# Reading a nanobody interface through its mutations

The target is the secretion system C-terminal sorting domain-containing protein from Chryseobacterium.

Target sequence: MKKLTFILLCLLSSTLSNAQLSLTKDDNTPITNGQIFTFNTTDESVATLKYKIKNISTSAINVRIKIMSIQNGTGSGFQFCYLTTCIPSVSVNAVYPSNSNAAIPIAANSETPALGYNMWNTNIGNGTTPISYVIKFYQVDGSNQETGIPITITYKYDPTALAVKETSDKFSFANVTSTLIIDNINIVTSENIAYKLYSMDGSVLLNGTMNKGKKSIDISSQNSGVYILTMKNSQGEMKSEKLIKK

Starting nanobody, numbered sequentially along the chain: DVQLVESGGGLVQPGGSLRLSCAASGFTFSLKIMSWFRQAPGKEREFIGAINESGSSPYYADSEKGRFTISRDNSKNTLYLQMNSLRPEDTAVYYCAATRGRGFFIPEDYLYWGQGTLVTVSS

In silico complex, binder last:
Amino acid sequence: MKKLTFILLCLLSSTLSNAQLSLTKDDNTPITNGQIFTFNTTDESVATLKYKIKNISTSAINVRIKIMSIQNGTGSGFQFCYLTTCIPSVSVNAVYPSNSNAAIPIAANSETPALGYNMWNTNIGNGTTPISYVIKFYQVDGSNQETGIPITITYKYDPTALAVKETSDKFSFANVTSTLIIDNINIVTSENIAYKLYSMDGSVLLNGTMNKGKKSIDISSQNSGVYILTMKNSQGEMKSEKLIKK
Amino acid sequence: DVQLVESGGGLVQPGGSLRLSCAASGFTFSLKIMSWFRQAPGKEREFIGAINESGSSPYYADSEKGRFTISRDNSKNTLYLQMNSLRPEDTAVYYCAATRGRGFFIPEDYLYWGQGTLVTVSS
């Protein structure tokens, strides 16, 4: 009885752990989902965020990068590099490579080169108001449909910040109180948000909005497994949480 | 003044090796992506490969994989190209270049160019 229970729990745990996509800086420092990179300067030597996209799975993946939102800016002067391409500006909802071009292919247990993958804000702004770029990395299948578990980060230019820093969004506009879910996702949010719930294959299962306060999303009808919840505020800032439904 | 000065070119037999150097001055070398190009007679300038600022991540054109190695020494402000197993079709003027910004693949990505050094591979 006890041995069968342990074996079943281990098998269920192993089938629910399917992250394929990972990010690091060019020096292999991890980049985590929801991470905010704050720069107080446009100096290239300081404010260039160099990244690598890693495939930590045993199957090849294809990746696209989407500009989810830009706060207090237009995307002009945000230099963005991927593959062998560098562009001097980005736009909200733009996808790189574009949907008319092939996605970034990454072989099993492999990664993108350090060279050719970076982002850098050259827009000096108005000297006080932060400019934020919310950027999503996601897999696509052969029909160009989003799959897998995405990673979203924020590049923040804040000319009034006292130091260049990297933070997590643990104390951001919205937090999930527990990542182990029986029936309800419980959220504490300081403002109105929009949310989406994703399955492991990247399909959107639920979406909606919620007002400031302590709120719940009923997912009792969903199968046991791994899910991603994304939350977006009125200013376009996004965060994601990995959830395990029992 | 910005200067990029290539050296180490010359006449070499097929199958031989050469190491090219590019001495840089007049700019902050360690902040630039550096690359090698070559131009054979009557042809367009061809990308060989590039290397990131620290020297930890070279990138090679598909046609050059396995024979050429790019490296840099930021303490000496010098870029290197090690060429092995040379062939007559490698005969060209070899140029080093420093990037304008973050792009590194096409000649338009480069702000500074050297004068070139001739490599002749002939029996």
């Amino acid at each position: 009885m006890k041995k069968l229970t342990f074996i079943l729990l281990c098998l269920l745990s192993s089938t629910l752990s399917n992250a394929q996509l990972s990010l690091t800086k060019d020096d292999n420092t991890p980049i985590t989902n929801g991470q905010i990179f704050t720069f107080n300067t446009t100096d290239e030597s300081v404010a260039t965020l160099k990244y690598k996209i890693k495939n930590i799975s045993t199957s090849a993946i294809n990746v696209r990068i989407k500009i989810m939102s830009i706060q207090n800016g237009t995307g002009s002067g945000f230099q963005f590099c991927y593959l062998t391409t560098c562009i001097p500006s980005v736009s909200v909802n733009a996808v790189y490579p574009s949907n008319s071009n092939a996605a970034i292919p990454i072989a099993a247990n492999s990664e993108t080169p350090a060279l050719g993958y970076n982002m850098w804000n050259t827009n000096i702004g108005n000297g006080t108001t932060p400019i934020s770029y919310v950027i999503k990395f996601y897999q696509v299948d052969g029909s160009n449909q989003e799959t897998g578990i995405p990673i979203t980060i924020t590049y923040k230019y804040d000319p009034t910040a006292l130091a260049v820093k990297e933070t997590s969004d643990k104390f951001s506009f919205a937090n999930v109180t527990s990542t182990l879910i029986i029936d309800n996702i419980n959220i504490v949010t300081s403002e109105n948000i929009a949310y989406k719930l994703y399955s492991m294959d990247g399909s959107v299962l639920l979406n909606g909005t919620m007002n400031k306060g302590k709120k719940s999303i009923d997912i009792s009808s969903q199968n046991s497994g791994v899910y991603i919840l994304t939350m977006k505020n009125s200013q376009g800032e996004m965060k994601s949480e990995k959830l395990i439904k029992k | 003044d910005v200067q990029l000065v290539e050296s180490g070119g010359g006449l070499v037999q097929p199958g031989g090796s050469l190491r090219l150097s590019c001495a840089a001055s007049g700019f902050t070398f360690s902040l630039k992506i550096m690359s090698w190009f070559r131009q054979a007679p009557g042809k367009e300038r061809e990308f060989i490969g590039a290397i990131n600022e620290s020297g930890s991540s070279p990138y090679y054109a598909d046609s050059e994989k396995g024979r050429f190695t790019i490296s840099r020494d930021n303490s000496k402000n010098t870029l290197y190209l090690q060429m092995n197993s040379l062939r007559p079709e490698d005969t060209a003027v070899y140029y080093c270049a420093a990037t304008r910004g973050r792009g590194f693949f096409i000649p338009e990505d480069y702000l500074y160019w050297g004068q070139g050094t001739l490599v002749t591979v002939s029996s």

All structures and binding effects here are computed rather than measured, and may be mistaken.

## The CDR2 and CDR3 contacts

Problem: Good or bad for binding: E to L at position 53 of the binder, together with F to M at position 104?

Solution: Bad, by prediction, so the starting design remains the incumbent, the best so far. In it, CDR2's E53 forms a salt bridge with target K50, and CDR3's F104 rests against target L115 and G116. Leucine removes the charge and methionine the flat ring. Either loss could matter, and the candidate has no reliable pose to inspect.

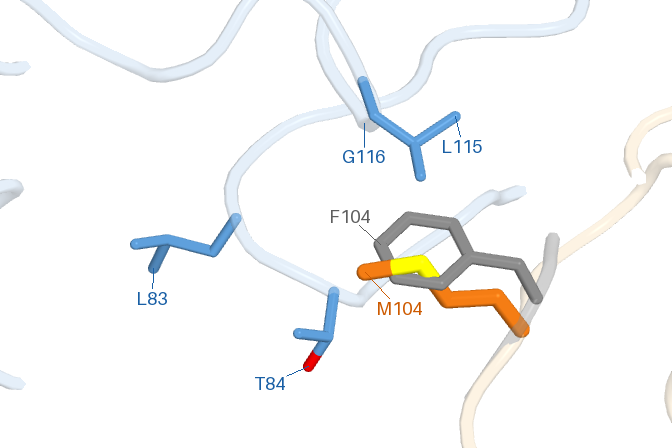
F to M at position 104, overlaid on the incumbent's pose, with the old side chain gray, the new one orange, and target L83, T84, L115 and G116 blue. Throughout, dashed lines are the polar contacts of just the one model drawn; the description keeps to bonds found in a majority of the models.

Problem: Is binding diminished in the candidate with E in place of F at position 105?

Solution: Yes, predicted binding is diminished. The binder's F105, in CDR3, lies against target T84, whereas the glutamate candidate cannot be placed with confidence. Partly burying a charge at this contact may be costly.

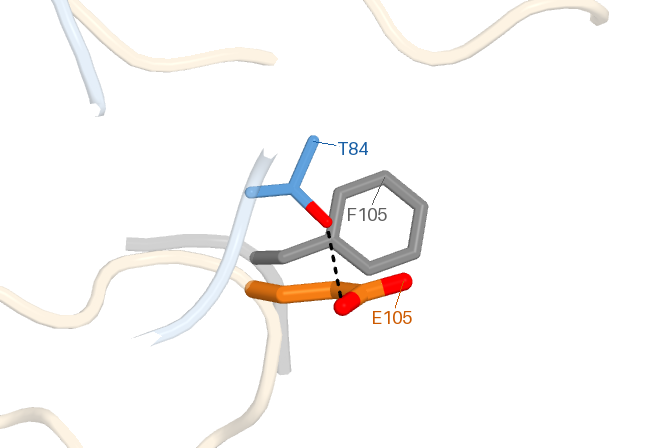
F to E at position 105, with target T84.

Problem: Would dropping R to E at position 102 from the panel mean missing a better binder?

Solution: No, drop it; modelled binding declines. CDR3's R102 contacts target E44, T48, C81 and N118, making a salt bridge with E44 despite the nearby positive charge of target K50. The candidate finds no dependable pose, plausibly because glutamate turns attraction to E44 into repulsion.

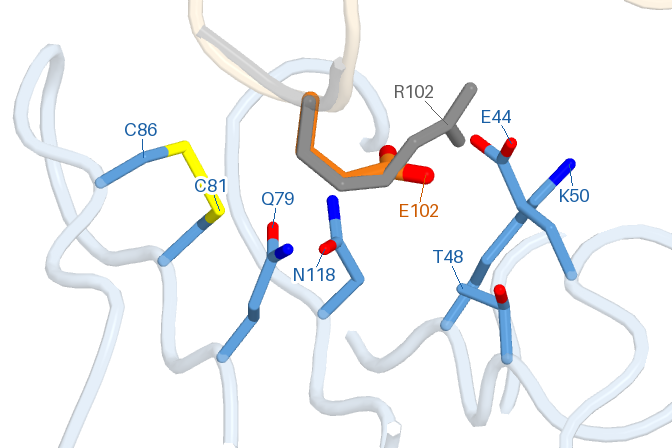
R to E at position 102, overlaid on the incumbent's pose, with target residues including E44, T48, K50 and N118.

Problem: Is binding lower or higher after R to F at position 102?

Solution: Lower, in the prediction. Phenylalanine offers bulk but cannot replace arginine's salt bridge with target E44, which may be why no convincing complex emerges.

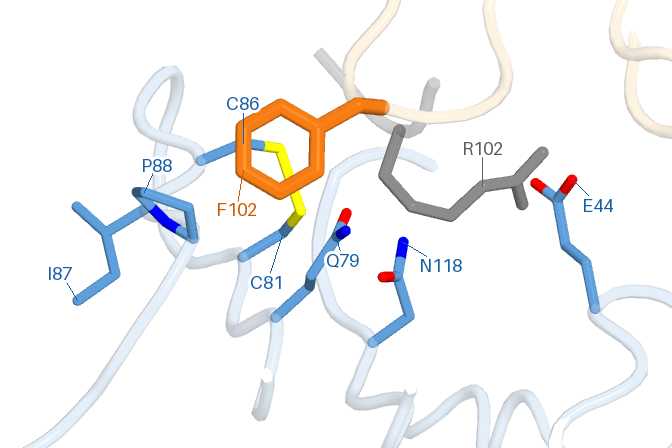
R to F at position 102, with target residues including E44, Q79, C81 and N118.

## The edge of CDR2

Problem: Good or bad for binding: P to A at position 58?

Solution: Good, as computed, and this candidate becomes the incumbent. The binder's P58 has no consistent target contact, and A58 only grazes target L115. The other gains lie elsewhere: binder S57 now hydrogen-bonds to the backbone of target A114 and L115, and binder F104 reaches target T84. Proline restricts backbone geometry, so replacing it may let the loop settle against the target.

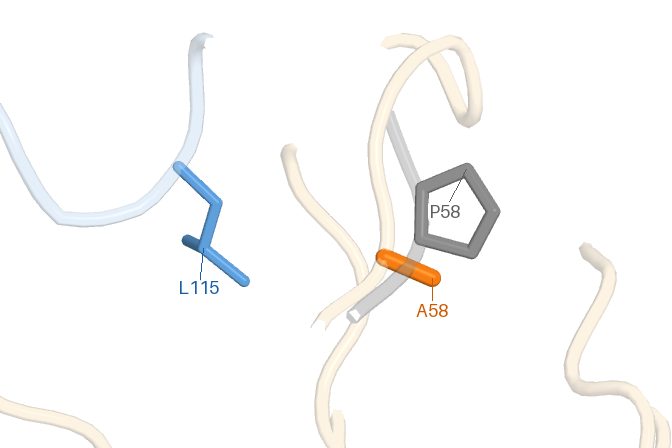
P to A at position 58, with target L115.

## The middle of CDR3

Problem: Is binding diminished by R to N at position 102 combined with F to M at position 105?

Solution: Yes, it is predicted to fall sharply. In the incumbent, R102 meets target E44, T48, Q79 and N118, while F105 leans on target T84. Asparagine is short and neutral, so the salt bridge with E44 cannot survive. The candidate's placement is uncertain, and the effects of its mutations cannot be separated.

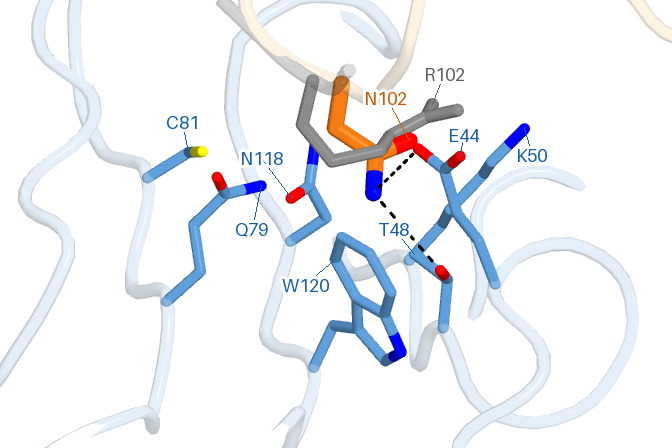
R to N at position 102, with target residues including E44, T48, Q79 and N118.

Problem: Suppose F to N at position 104 is left off the panel. Is a better binder missed?

Solution: No, leave it off; expected binding declines steeply. The incumbent's F104 covers target T84, L115 and G116. Glycine has no side chain, which can let a ring lie close to the backbone. Small, polar asparagine probably cannot cover that surface, and no trustworthy pose results.

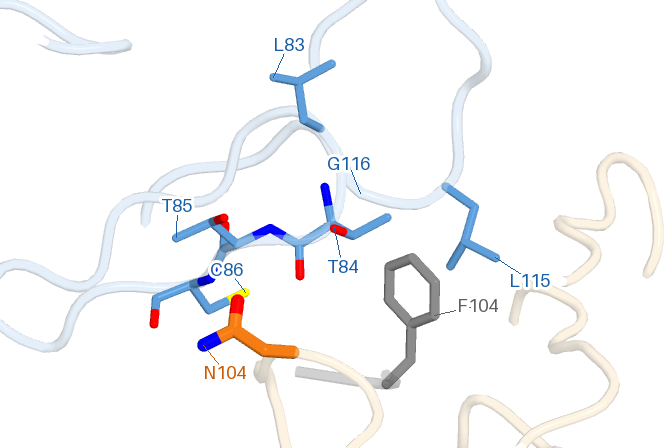
F to N at position 104, overlaid on the incumbent's pose, with target residues including T84, L115 and G116.

Problem: With A58 now in the binder, is binding lower or higher after R to F at position 102?

Solution: Much lower, by prediction. The salt bridge with target E44 is again removed, and again the pose is unresolved. The added CDR2 contacts apparently cannot compensate.

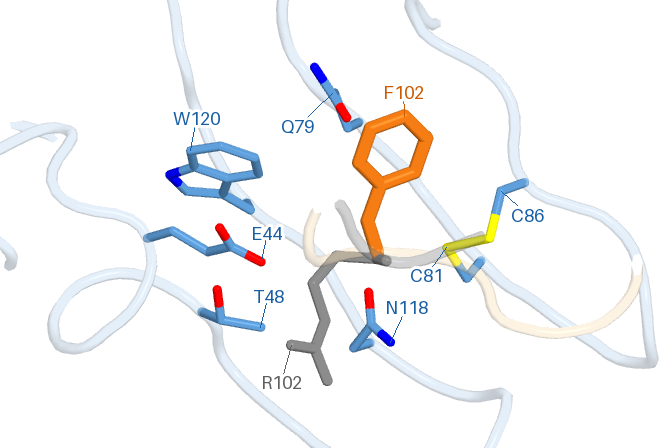
R to F at position 102, with target residues including E44, T48, Q79 and W120.

Problem: Good or bad for binding: R to Y at position 102?

Solution: Very bad, as modelled, with no settled pose. Tyrosine's hydroxyl can form hydrogen bonds, but it offers target E44 no positive charge. Glutamate, phenylalanine and asparagine share that lack, suggesting that arginine's charge, perhaps together with its reach, is what suits this site.

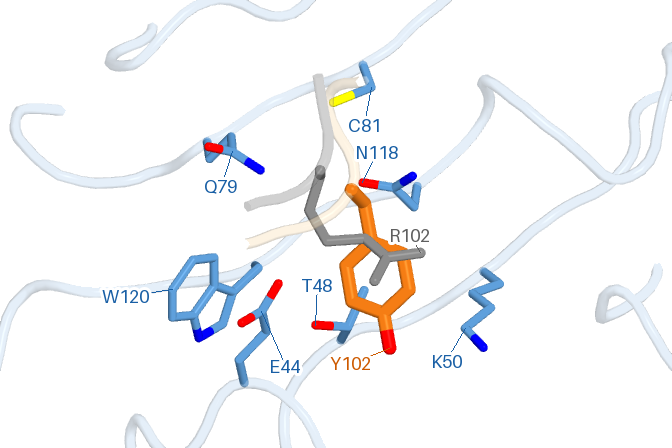
R to Y at position 102, with target residues including E44, K50, Q79 and N118.

Problem: Does F to S at position 104 diminish binding?

Solution: Yes, computed binding is greatly diminished. Serine has little surface to lay across target T84, L115 and G116, and the candidate cannot be positioned reliably. As with asparagine, the likely cause is the loss of a broad nonpolar contact.

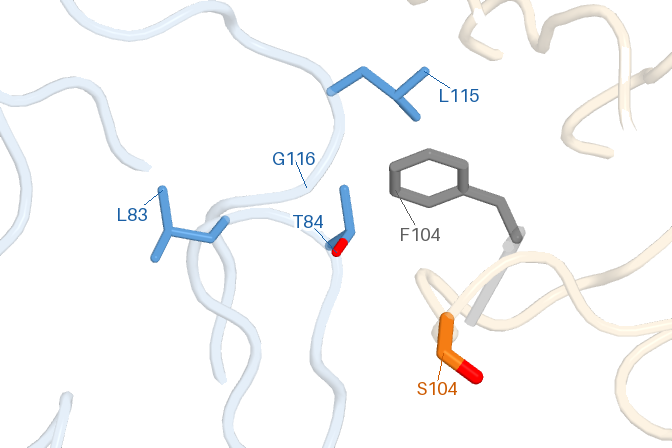
F to S at position 104, overlaid on the incumbent's pose, with target L83, T84, L115 and G116.

## CDR2 around target L115

Problem: Would dropping N to M at position 52 from the panel mean missing a better binder?

Solution: Yes, keep it; it is predicted to bind better and becomes the incumbent, retaining A58. The binder's N52 contacts target L115, while M52 spans both A114 and L115. A longer, flexible, nonpolar chain plausibly suits these hydrophobic residues. The gain comes even though binder E53 now sits near the like charge of target E44.

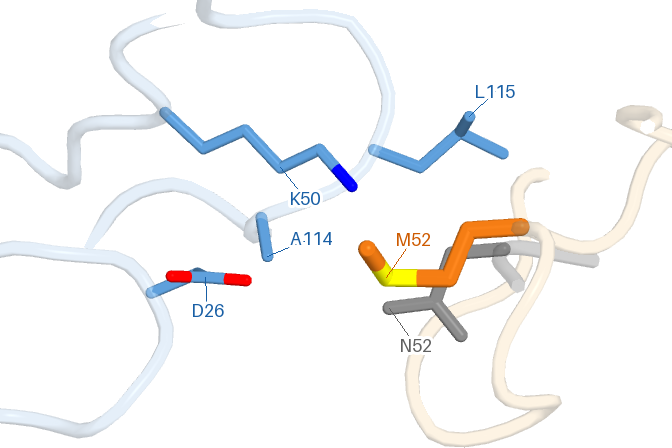
N to M at position 52, with target D26, K50, A114 and L115.

Problem: Is binding lower or higher after I to W at position 51 plus A to L at position 58?

Solution: Far lower, in the prediction. The incumbent's I51 and A58 each just brush target L115, and enlarging both leaves no credible pose. The bulk may crowd the interface or distort CDR2, though neither mutation can be singled out.

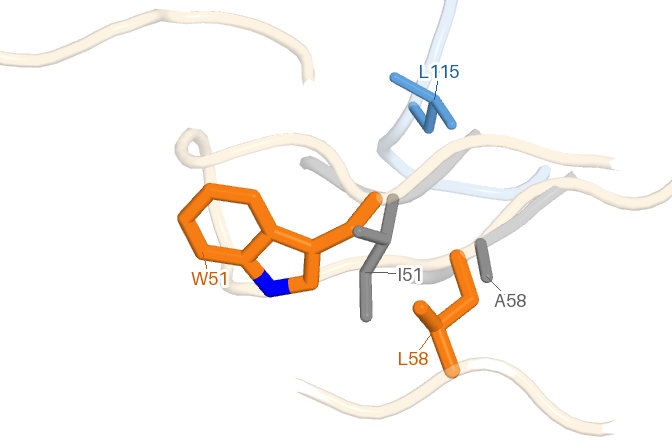
I to W at position 51 and A to L at position 58, overlaid on the incumbent's pose, with target L115.

## CDR3 around target T84

Problem: Good or bad for binding: F to V at position 105 together with I to K at position 106?

Solution: Good, as modelled, and both mutations join M52 and A58 in the incumbent. The binder's V105 keeps the contact that F105 makes with target T84, while neither I106 nor K106 touches the target consistently. The contacts do not explain the gain, and neither mutation can take the credit alone. They do suggest that a ring is dispensable at position 105.

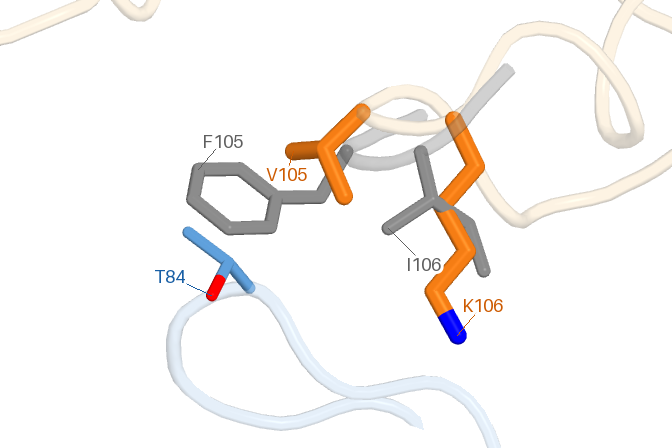
F to V at position 105 and I to K at position 106, with target T84.

## Along CDR2 and the base of CDR3

Problem: Is binding diminished in the candidate carrying S to I at position 57?

Solution: Yes, predicted binding drops severely. The incumbent's S57 nestles against target A114 and L115 and hydrogen-bonds to their backbone. Isoleucine has no hydroxyl and adds branched bulk, which probably prevents that close approach. No clear pose remains.

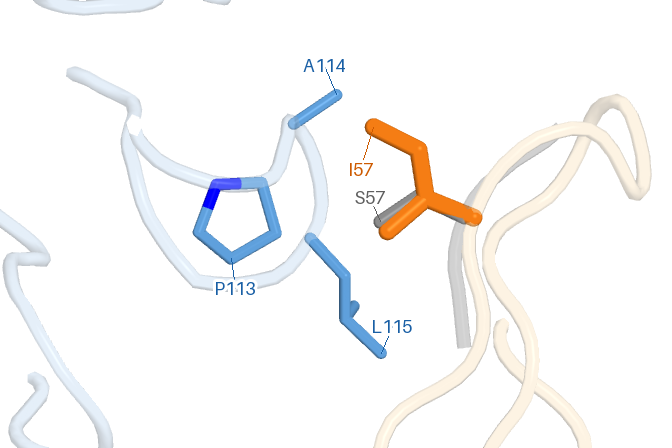
S to I at position 57, overlaid on the incumbent's pose, with target P113, A114 and L115.

Problem: If L to A at position 111 is cut from the panel, is a better binder lost?

Solution: No, it is expected to bind about the same, and the incumbent keeps L111. Neither side chain makes lasting contact with the target from this CDR3 position, which fits the lack of effect.

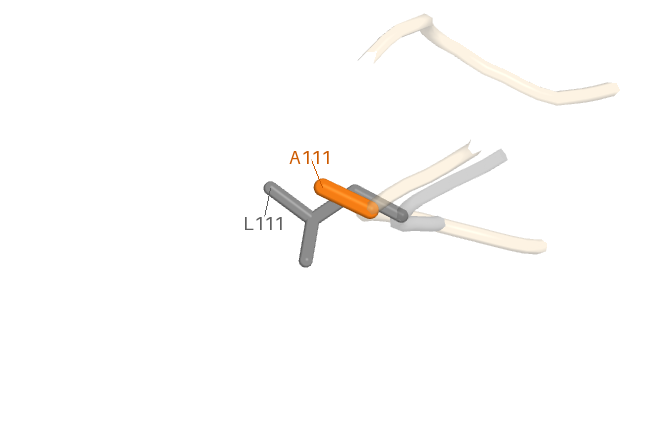
L to A at position 111, with no target residue near enough to be drawn.

## The interface as a whole

The best design carries N to M at position 52, P to A at position 58, F to V at position 105 and I to K at position 106. It is predicted to bind far better than the start, with moderate confidence in the modelled interface.

Final sequence: DVQLVESGGGLVQPGGSLRLSCAASGFTFSLKIMSWFRQAPGKEREFIGAIMESGSSAYYADSEKGRFTISRDNSKNTLYLQMNSLRPEDTAVYYCAATRGRGFVKPEDYLYWGQGTLVTVSS

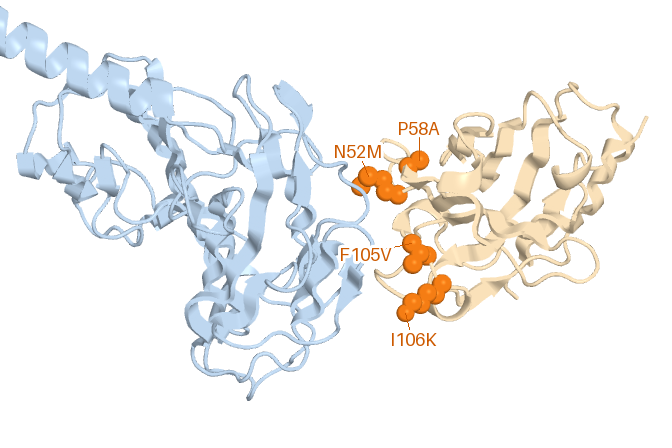
The final complex, with the target pale blue, the binder pale orange and the side chains that differ from the start as orange spheres.

The predictions favor a binder that surrounds target L115 with nonpolar side chains: I33, M52 and the broad ring of F104. Beside them, they favor a small hydrogen-bonding S57 against the target's backbone, followed by alanine rather than proline. Target T84 takes contacts from binder Y59, F104 and a nonpolar residue at position 105, where valine serves when paired with K106. The charged contacts come from binder R102, which pairs with target E44 and outperforms every replacement tried, and binder E53, which pairs with target K50 but is never tested alone.

The predictions argue against neutral or acidic replacements at binder position 102, small polar residues at 104, glutamate at 105, a bulky hydrophobic residue at 57, and enlarging 51 and 58 together.